# Fitting a minibinder to a helical face of a Dabb family protein

How does a binder grip a surface where small, greasy side chains lie between charged ones? Nonpolar groups gain from being covered, but charges are costly to take out of water unless they find a partner. That is the problem posed by this site on a Dabb family protein from Microbacteriaceae.

The target sequence, which may be one domain of the protein, is: MTLRHVVAWKVAGDTEEERESLKEEFRDRLVALPSQIDVIRRFEVGLNDAGGADNFDVVLVSEFDDEDALHAYITHPVHQEVVAFVRANTVGRAGVDYTL

The starting design is a helical minibinder of 88 residues: SEEEFRKFLGDAFLSAFIAAKAGEDSRKFMRAWYNKLKKFEGISEEEMFEEFEKLKKKVENASFEELKEFYKENFGFTEEDFEDYFRQ

Backbone model:
């Protein structure tokens, strides 16, 4: 049984340079999580670099064994630190959680 | 509405508090939040930071559960609001 957690974000920032910097910091913080959180089974981070202005900026595609594993990820202190960054620096979020 | 603003302000303070606990620059986080919320009139960046510093002193030694209760009483957060905050 696999639970897939997919989230896309739109970053804040007043200039293109600020937004590009945020996208890179966002990715760097996210990709550091799998080595610190053992319930993560799949964790892919993508930056919008080929699409138009209407696209979101960052996507996470992650997988967990079940809802308990997803909950352990959500409540993990290292993830919570990343969330503080995410909430401060994004202006849009869309999430889909589904089983395979 | 006043409730929506209070919950947004609670979000900002939670982010800044977590950032401060992690050794990050909480004022940078507060500025990022202020820039997102500047369409809400009635508070300056400096006033917002001053209110954060007062909150930080009140909860600096609180456990996570004590912090959740404080937020419920002072910002109108439900358990669902906390789940939504961290569901990233």
């Amino acid at each position: 049984m696999t639970l897939r957690h997919v989230v896309a974000w739109k970053v804040a920032g007043d200039t293109e340079e600020e937004r590009e910097s945020l996208k890179e910091e966002f990715r760097d913080r996210l990709v550091a999580l799998p080595s610190q959180i053992d319930v993560i089974r799949r964790f892919e981070v993508g930056l919008n670099d080929a699409g138009g202005a209407d696209n979101f900026d960052v996507v996470l595609v992650s997988e967990f064994d079940d809802e308990d594993a997803l909950h352990a990820y959500i409540t993990h202190p290292v993830h919570q630190e990343v969330v503080a960054f995410v909430r401060a620096n994004t202006v849009g979020r869309a999430g889909v959680d589904y089983t395979l | 509405s006043e409730e929506e603003f209070r919950k947004f302000l609670g979000d900002a303070f939670l982010s800044a508090f977590i950032a401060a606990k992690a050794g990050e620059d909480s004022r940078k986080f507060m500025r990022a939040w202020y820039n997102k919320l500047k369409k809400f009139e009635g508070i300056s960046e400096e006033e917002m930071f001053e209110e954060f510093e007062k909150l930080k002193k009140k909860v600096e030694n609180a456990s996570f559960e004590e912090l959740k209760e404080f937020y419920k009483e002072n910002f109108g957060f439900t358990e669902e609001d906390f789940e939504d905050y961290f569901r990233q």

All structures and outcomes here are computational, predicted rather than measured. Each mutant is made from the best design so far and compared with it.

## The target's central helix

What happens with F86S, in the binder's fifth helix? The modelled interface deteriorates. Binder F86 lies against target Q80 and V83, and with serine there the calculation cannot place the binder reliably. The loss of a large nonpolar surface is a plausible cause.

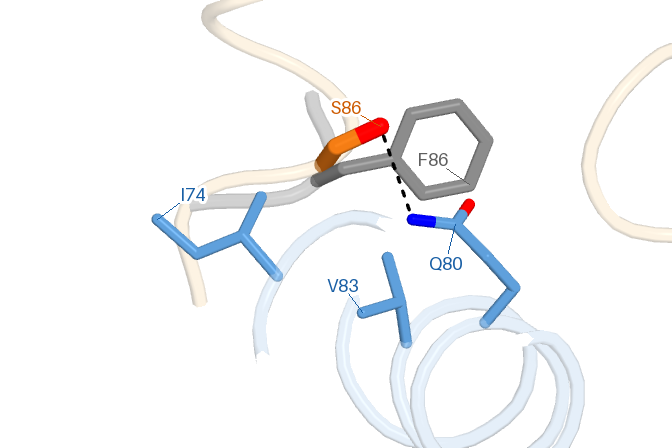
F86S is shown near target I74, Q80 and V83, with the old side chain gray, the new one orange and the target's residues blue. Only one of the repeated predictions is pictured each time, with dashes for its possible hydrogen bonds; the discussion ignores those that don't recur across predictions.

How does W33V, in the second helix, fare? It is predicted to be harmless, but brings no gain and is not kept. Tryptophan covers target R87 and A88, whereas valine reaches only A88, and some contacts elsewhere disappear. The large ring appears dispensable.

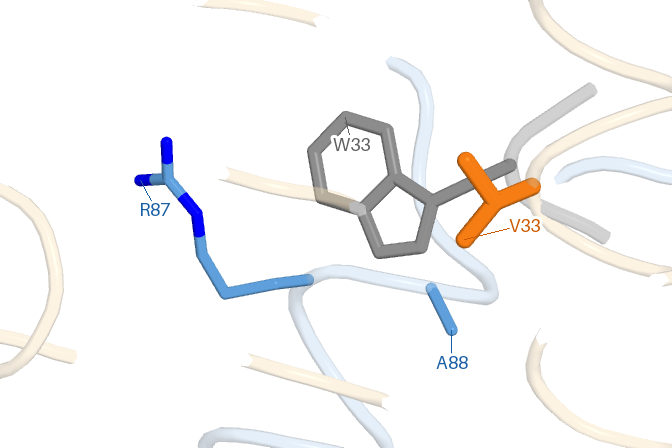
W33V is shown beside target R87 and A88.

What about D84L/F86L, both in the fifth helix? The calculation strongly disfavors the pair. Originally the backbone of binder D84 hydrogen-bonds to target R87, while binder F86 covers target Q80 and V83. The mutant has no dependable bound structure. Leucine may be a poor substitute for the flat ring, but either swap could be responsible.

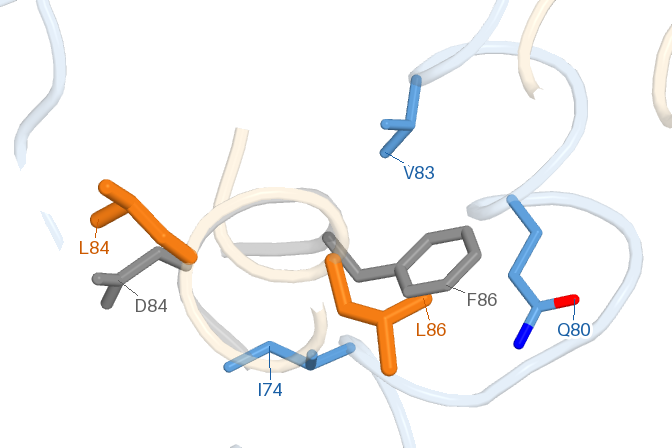
D84L/F86L is shown with target I74, Q80 and V83.

And A19I/Y85S, in the first and fifth helices? Predicted affinity is lower. Binder A19 has no steady contact, while isoleucine reaches target R87 and A88. Serine trades the tyrosine's packing against target V83 and R87 for hydrogen bonds to that arginine. The binder shifts, and its S15 and F29 lose their contact with target A84. The new contacts seem not to repay the disturbance, though the two swaps cannot be judged separately.

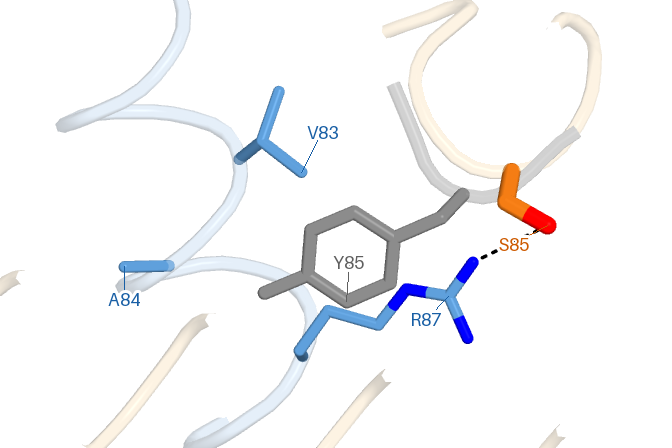
Y85S is shown beside target V83, A84 and R87.

## The rim and the binder's tail

What does K38R do in a binder loop? The modelled interface holds level, and lysine stays. Lysine has no steady partner on the target, whereas arginine forms a salt bridge with target D14. An ion pair at the edge may gain little over leaving both charges in water.

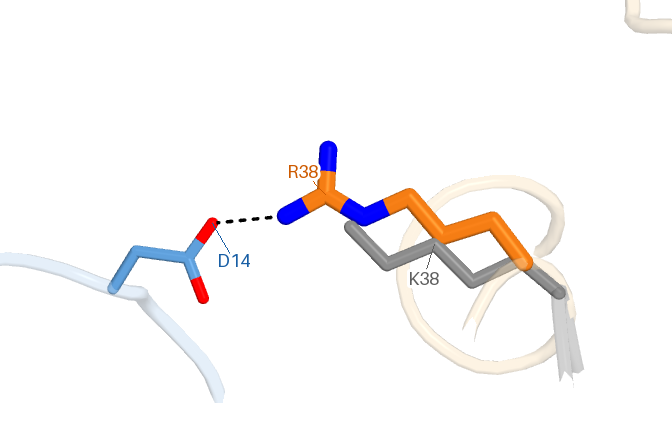
K38R is shown with target D14.

How about Q88A, at the binder's very end? The calculation has no real preference, so glutamine remains. Its side chain hydrogen-bonds to target W9 and R93 and rests on V83, V86 and R87, while its backbone bonds to target H5 and H79. Alanine manages only a backbone bond to target W9 and contact with target R87. A residue with many partners can still be replaceable.

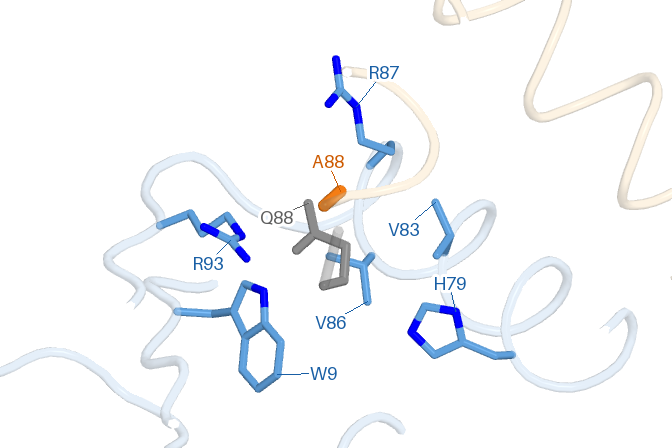
Q88A is shown among target W9, H79, V83, V86, R87 and R93.

What follows from A22L, in the first helix? This mutant underperforms in silico. Alanine sits against target E81, and with leucine no convincing placement emerges. Probably the space is too tight, or too polar, for a larger hydrocarbon.

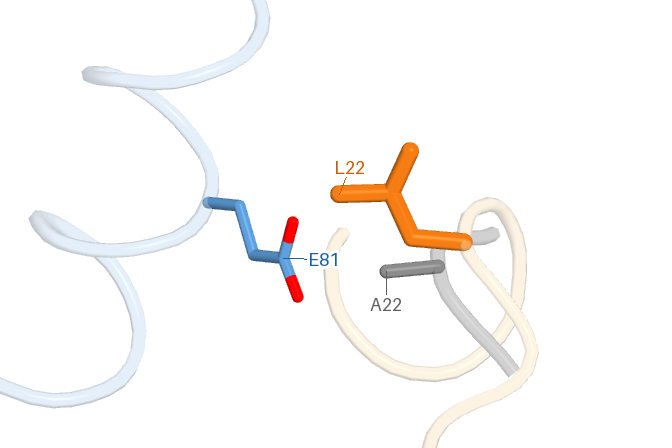
A22L is shown next to target E81.

And E24I, in the loop just beyond? The modelled interface deteriorates sharply. Glutamate forms a salt bridge with target R29, and the mutant cannot be positioned with confidence. Isoleucine offers that arginine no countercharge, which may explain the loss. The starting design is still the best design so far.

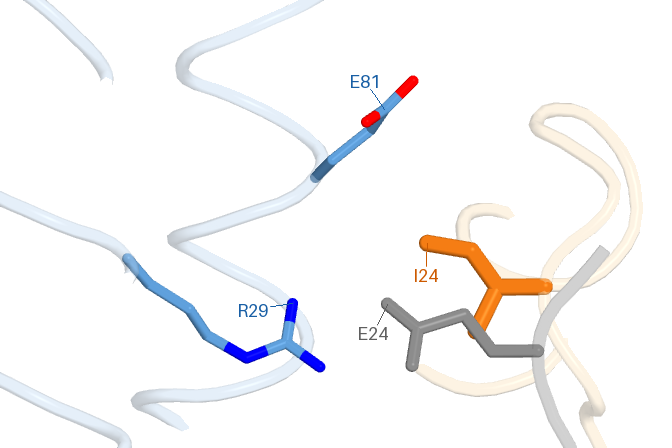
E24I is shown with target R29 and E81.

## Aromatic contacts and the scaffold behind them

What does removing one hydroxyl, through Y85F in the fifth helix, do? The modelled interface improves, and the swap is carried forward. Both rings lie on target V83 and R87. Elsewhere, binder S15 goes from simply touching target A84 to hydrogen-bonding with its backbone, and binder D84 loses its backbone bond to target R87. The plain ring may let the helices settle more favorably.

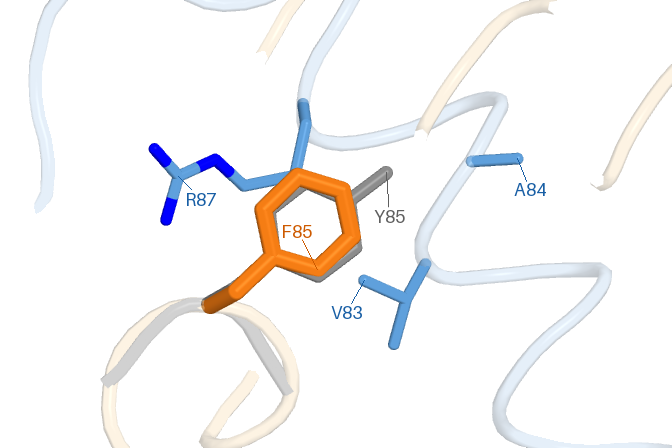
Y85F is shown against target V83, A84 and R87.

What about adding a hydroxyl in the second helix, with F29Y? The calculation favors it, and it joins the best design so far. Tyrosine preserves the ring's contacts with target A84 and F85 and extends to target A88. The extra reach is a likely reason, so the worth of a hydroxyl depends on where it sits.

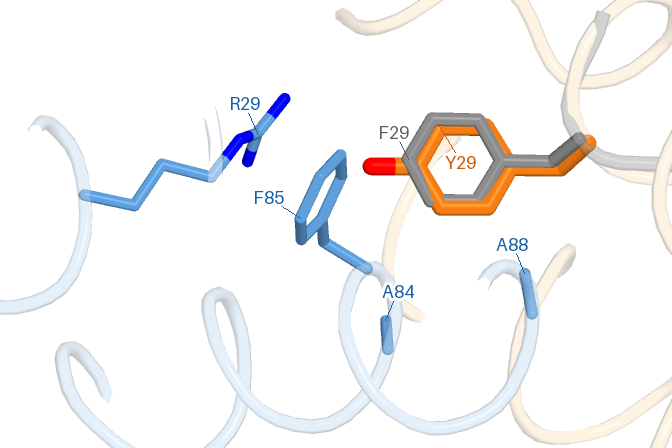
F29Y is shown with target R29, A84, F85 and A88.

With that tyrosine in place, how does the reversal F85Y fare? Predicted affinity is lower, and phenylalanine stays. The ring still meets target V83 and R87, but binder S15 gives up its hydrogen bond to the backbone of target A84 and merely touches that residue again.

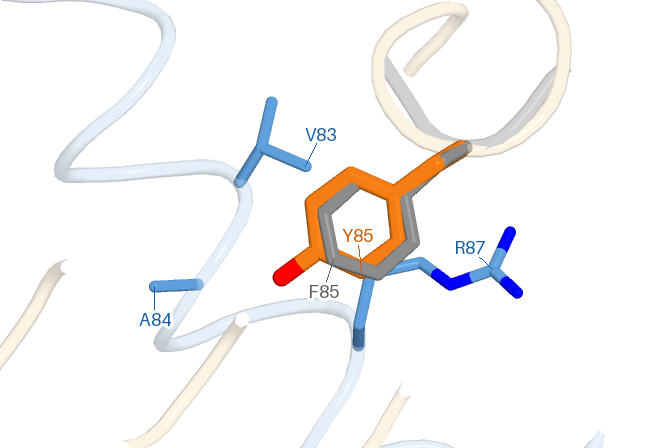
F85Y is shown beside target V83, A84 and R87.

What comes of E3K/S26A, in the first and second helices? The pair outperforms the best design so far in silico, and both swaps are kept. Neither position touches the target steadily, before or after. Binder K7 now lies near target R87, a meeting of like charges that would normally repel. The contacts do not explain the gain, and neither swap can be credited alone.

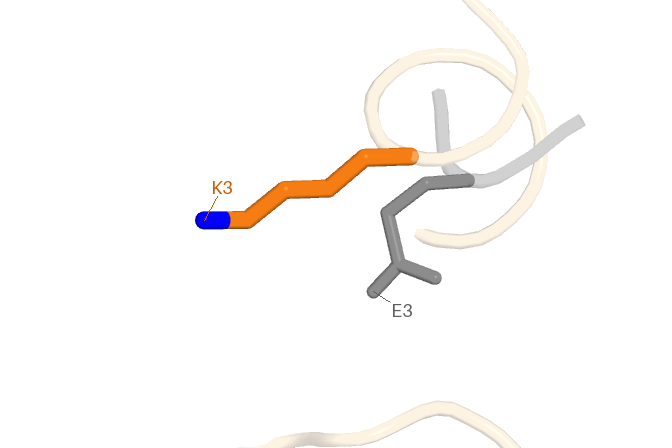
E3K is shown, with no target residue close enough to draw.

What does F85Y do on this new background? It is again predicted to be harmful and is dropped. Tyrosine retains the packing on target V83 and R87 but lacks the backbone hydrogen bond that binder F85 now makes to that arginine. The bond from binder S15 to target A84 vanishes once more, suggesting that the hydroxyl alters how the binder seats.

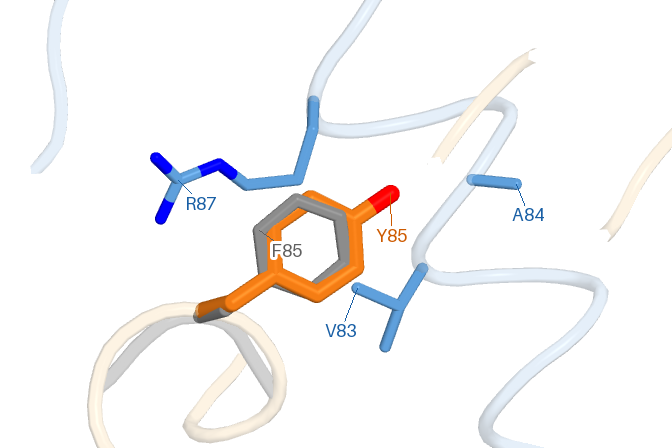
F85Y is shown with target V83, A84 and R87.

And A62L, in a binder loop? The prediction is essentially unchanged, and alanine is retained. Neither side chain has a steady contact with the target, so the added bulk presumably has nothing to grip.

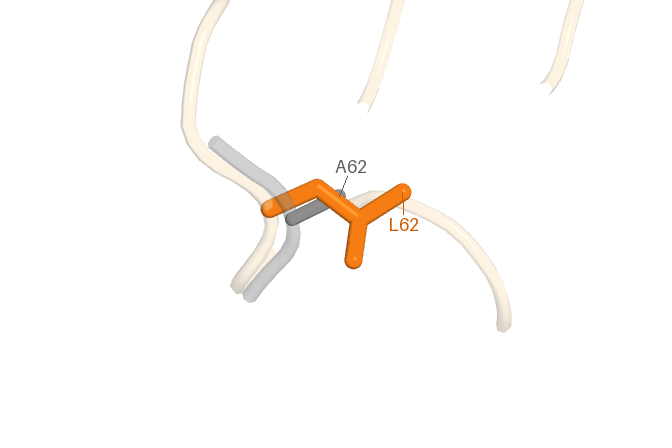
A62L is shown, with no target residue within drawing distance.

## Charged partners at the edges of the site

What happens when E24G strips a binder loop residue of its side chain? The calculation disfavors it. The salt bridge to target R29 disappears, as does the backbone bond from binder F85 to target R87. Glycine and isoleucine are very different, yet both lose ground here, which points to the missing charge as a shared cause.

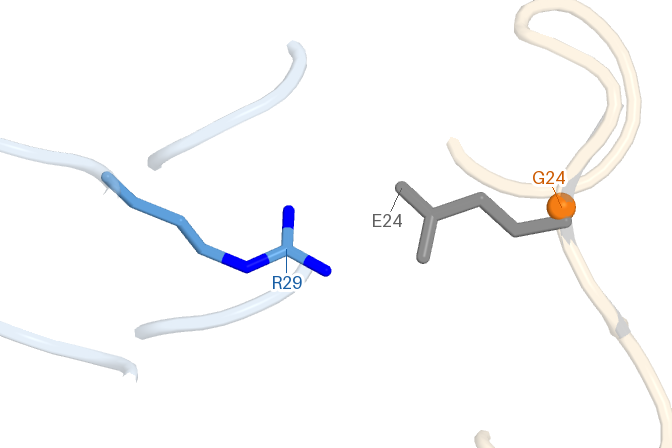
E24G is shown near target R29.

How does S15M/R87Y, in the binder's first helix and tail, turn out? Predicted affinity is much lower. Methionine spreads over target A84, R87 and A88 but forfeits serine's hydrogen bond. In the tail, tyrosine keeps the arginine's contact with target I74 and its backbone bond to target R93, and adds packing on target H5, L70 and D97. However, the salt bridge to target D97 becomes an ordinary hydrogen bond, and the bridge from binder D11 to target R87 is lost. Extra packing seems a poor exchange for these polar pairings, though the blame cannot be divided between the swaps.

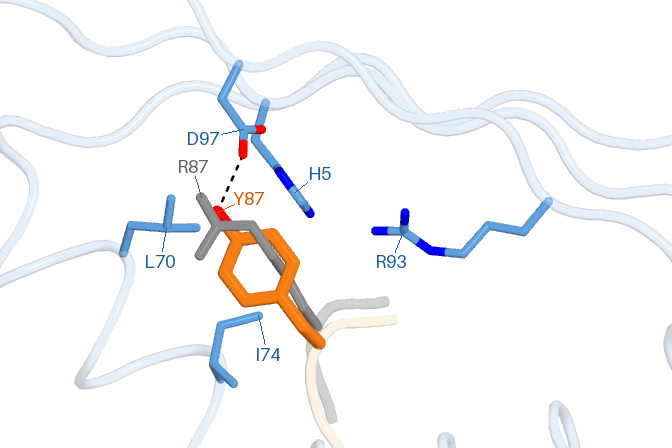
R87Y is shown among target H5, L70, I74, R93 and D97.

What about giving the binder's last side chain a charge, with Q88E? The swap is predicted to be harmless, without helping, and is not adopted. Glutamate keeps the bonds to target H5, H79 and W9. It gains a salt bridge to target R93 and a backbone bond to target Y73, while losing contact with target R87. Since alanine also makes little difference, this position appears tolerant.

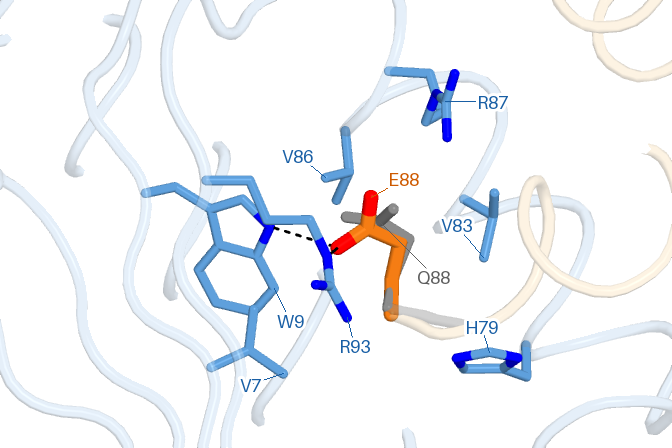
Q88E is shown among target V7, W9, H79, V83, V86, R87 and R93.

And I18L/E24G, in the first helix and the loop after it? The mutant underperforms badly in silico. Isoleucine rests on target E81 and A84, whereas leucine only grazes target Q80 and A84. Glycine again abandons target R29, and binder F85 and Q88 each lose a contact with target R87. The drop exceeds that of E24G alone, suggesting that isoleucine's branching matters, at least once the salt bridge is gone.

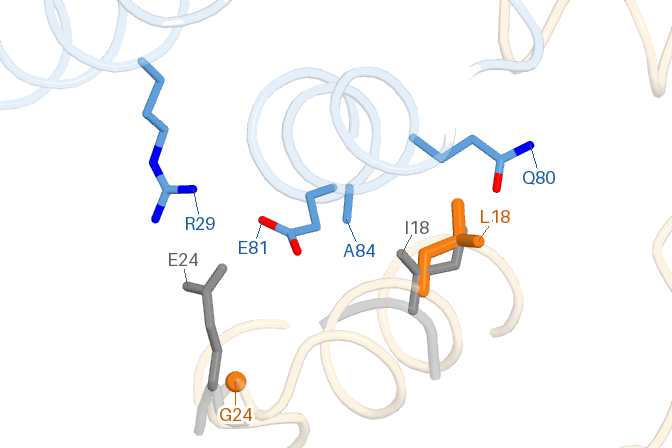
I18L/E24G is shown with target R29, Q80, E81 and A84.

## The interface as a whole

The best design overall carries E3K/S26A/F29Y/Y85F. The calculation favors it over the start by a wide margin and predicts its interface with confidence.

Its sequence is: SEKEFRKFLGDAFLSAFIAAKAGEDARKYMRAWYNKLKKFEGISEEEMFEEFEKLKKKVENASFEELKEFYKENFGFTEEDFEDFFRQ

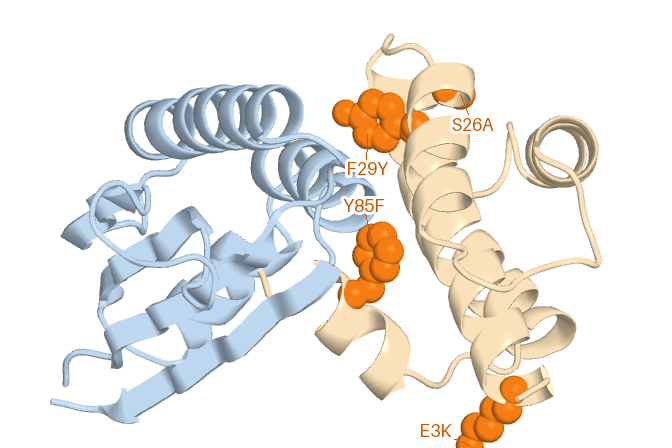
The final complex is shown with the target pale blue, the binder pale orange and the side chains that differ from the start as orange spheres.

So what does this target want? The predictions favor a closely fitted, largely nonpolar cover over the target helix from Q80 to A88. On the binder, that means phenylalanine at 85 and 86, tyrosine at 29, isoleucine at 18 and a small alanine at 22, with S15 hydrogen-bonding to the target's backbone.

Around this patch they favor complementary charges, most clearly binder E24 facing target R29. The bridges from binder D11 to target R87 and from binder R87 to target D97 may matter too, though neither is tested alone. Binder K3 and A26 are favored as a pair for reasons that remain unclear, and binder positions 33, 38, 62 and 88 tolerate the swaps tried.

The calculations argue against tyrosine at binder position 85, serine at 86, bulk at 22 and loss of the acid at 24. They also caution against choosing a swap simply because it adds contacts.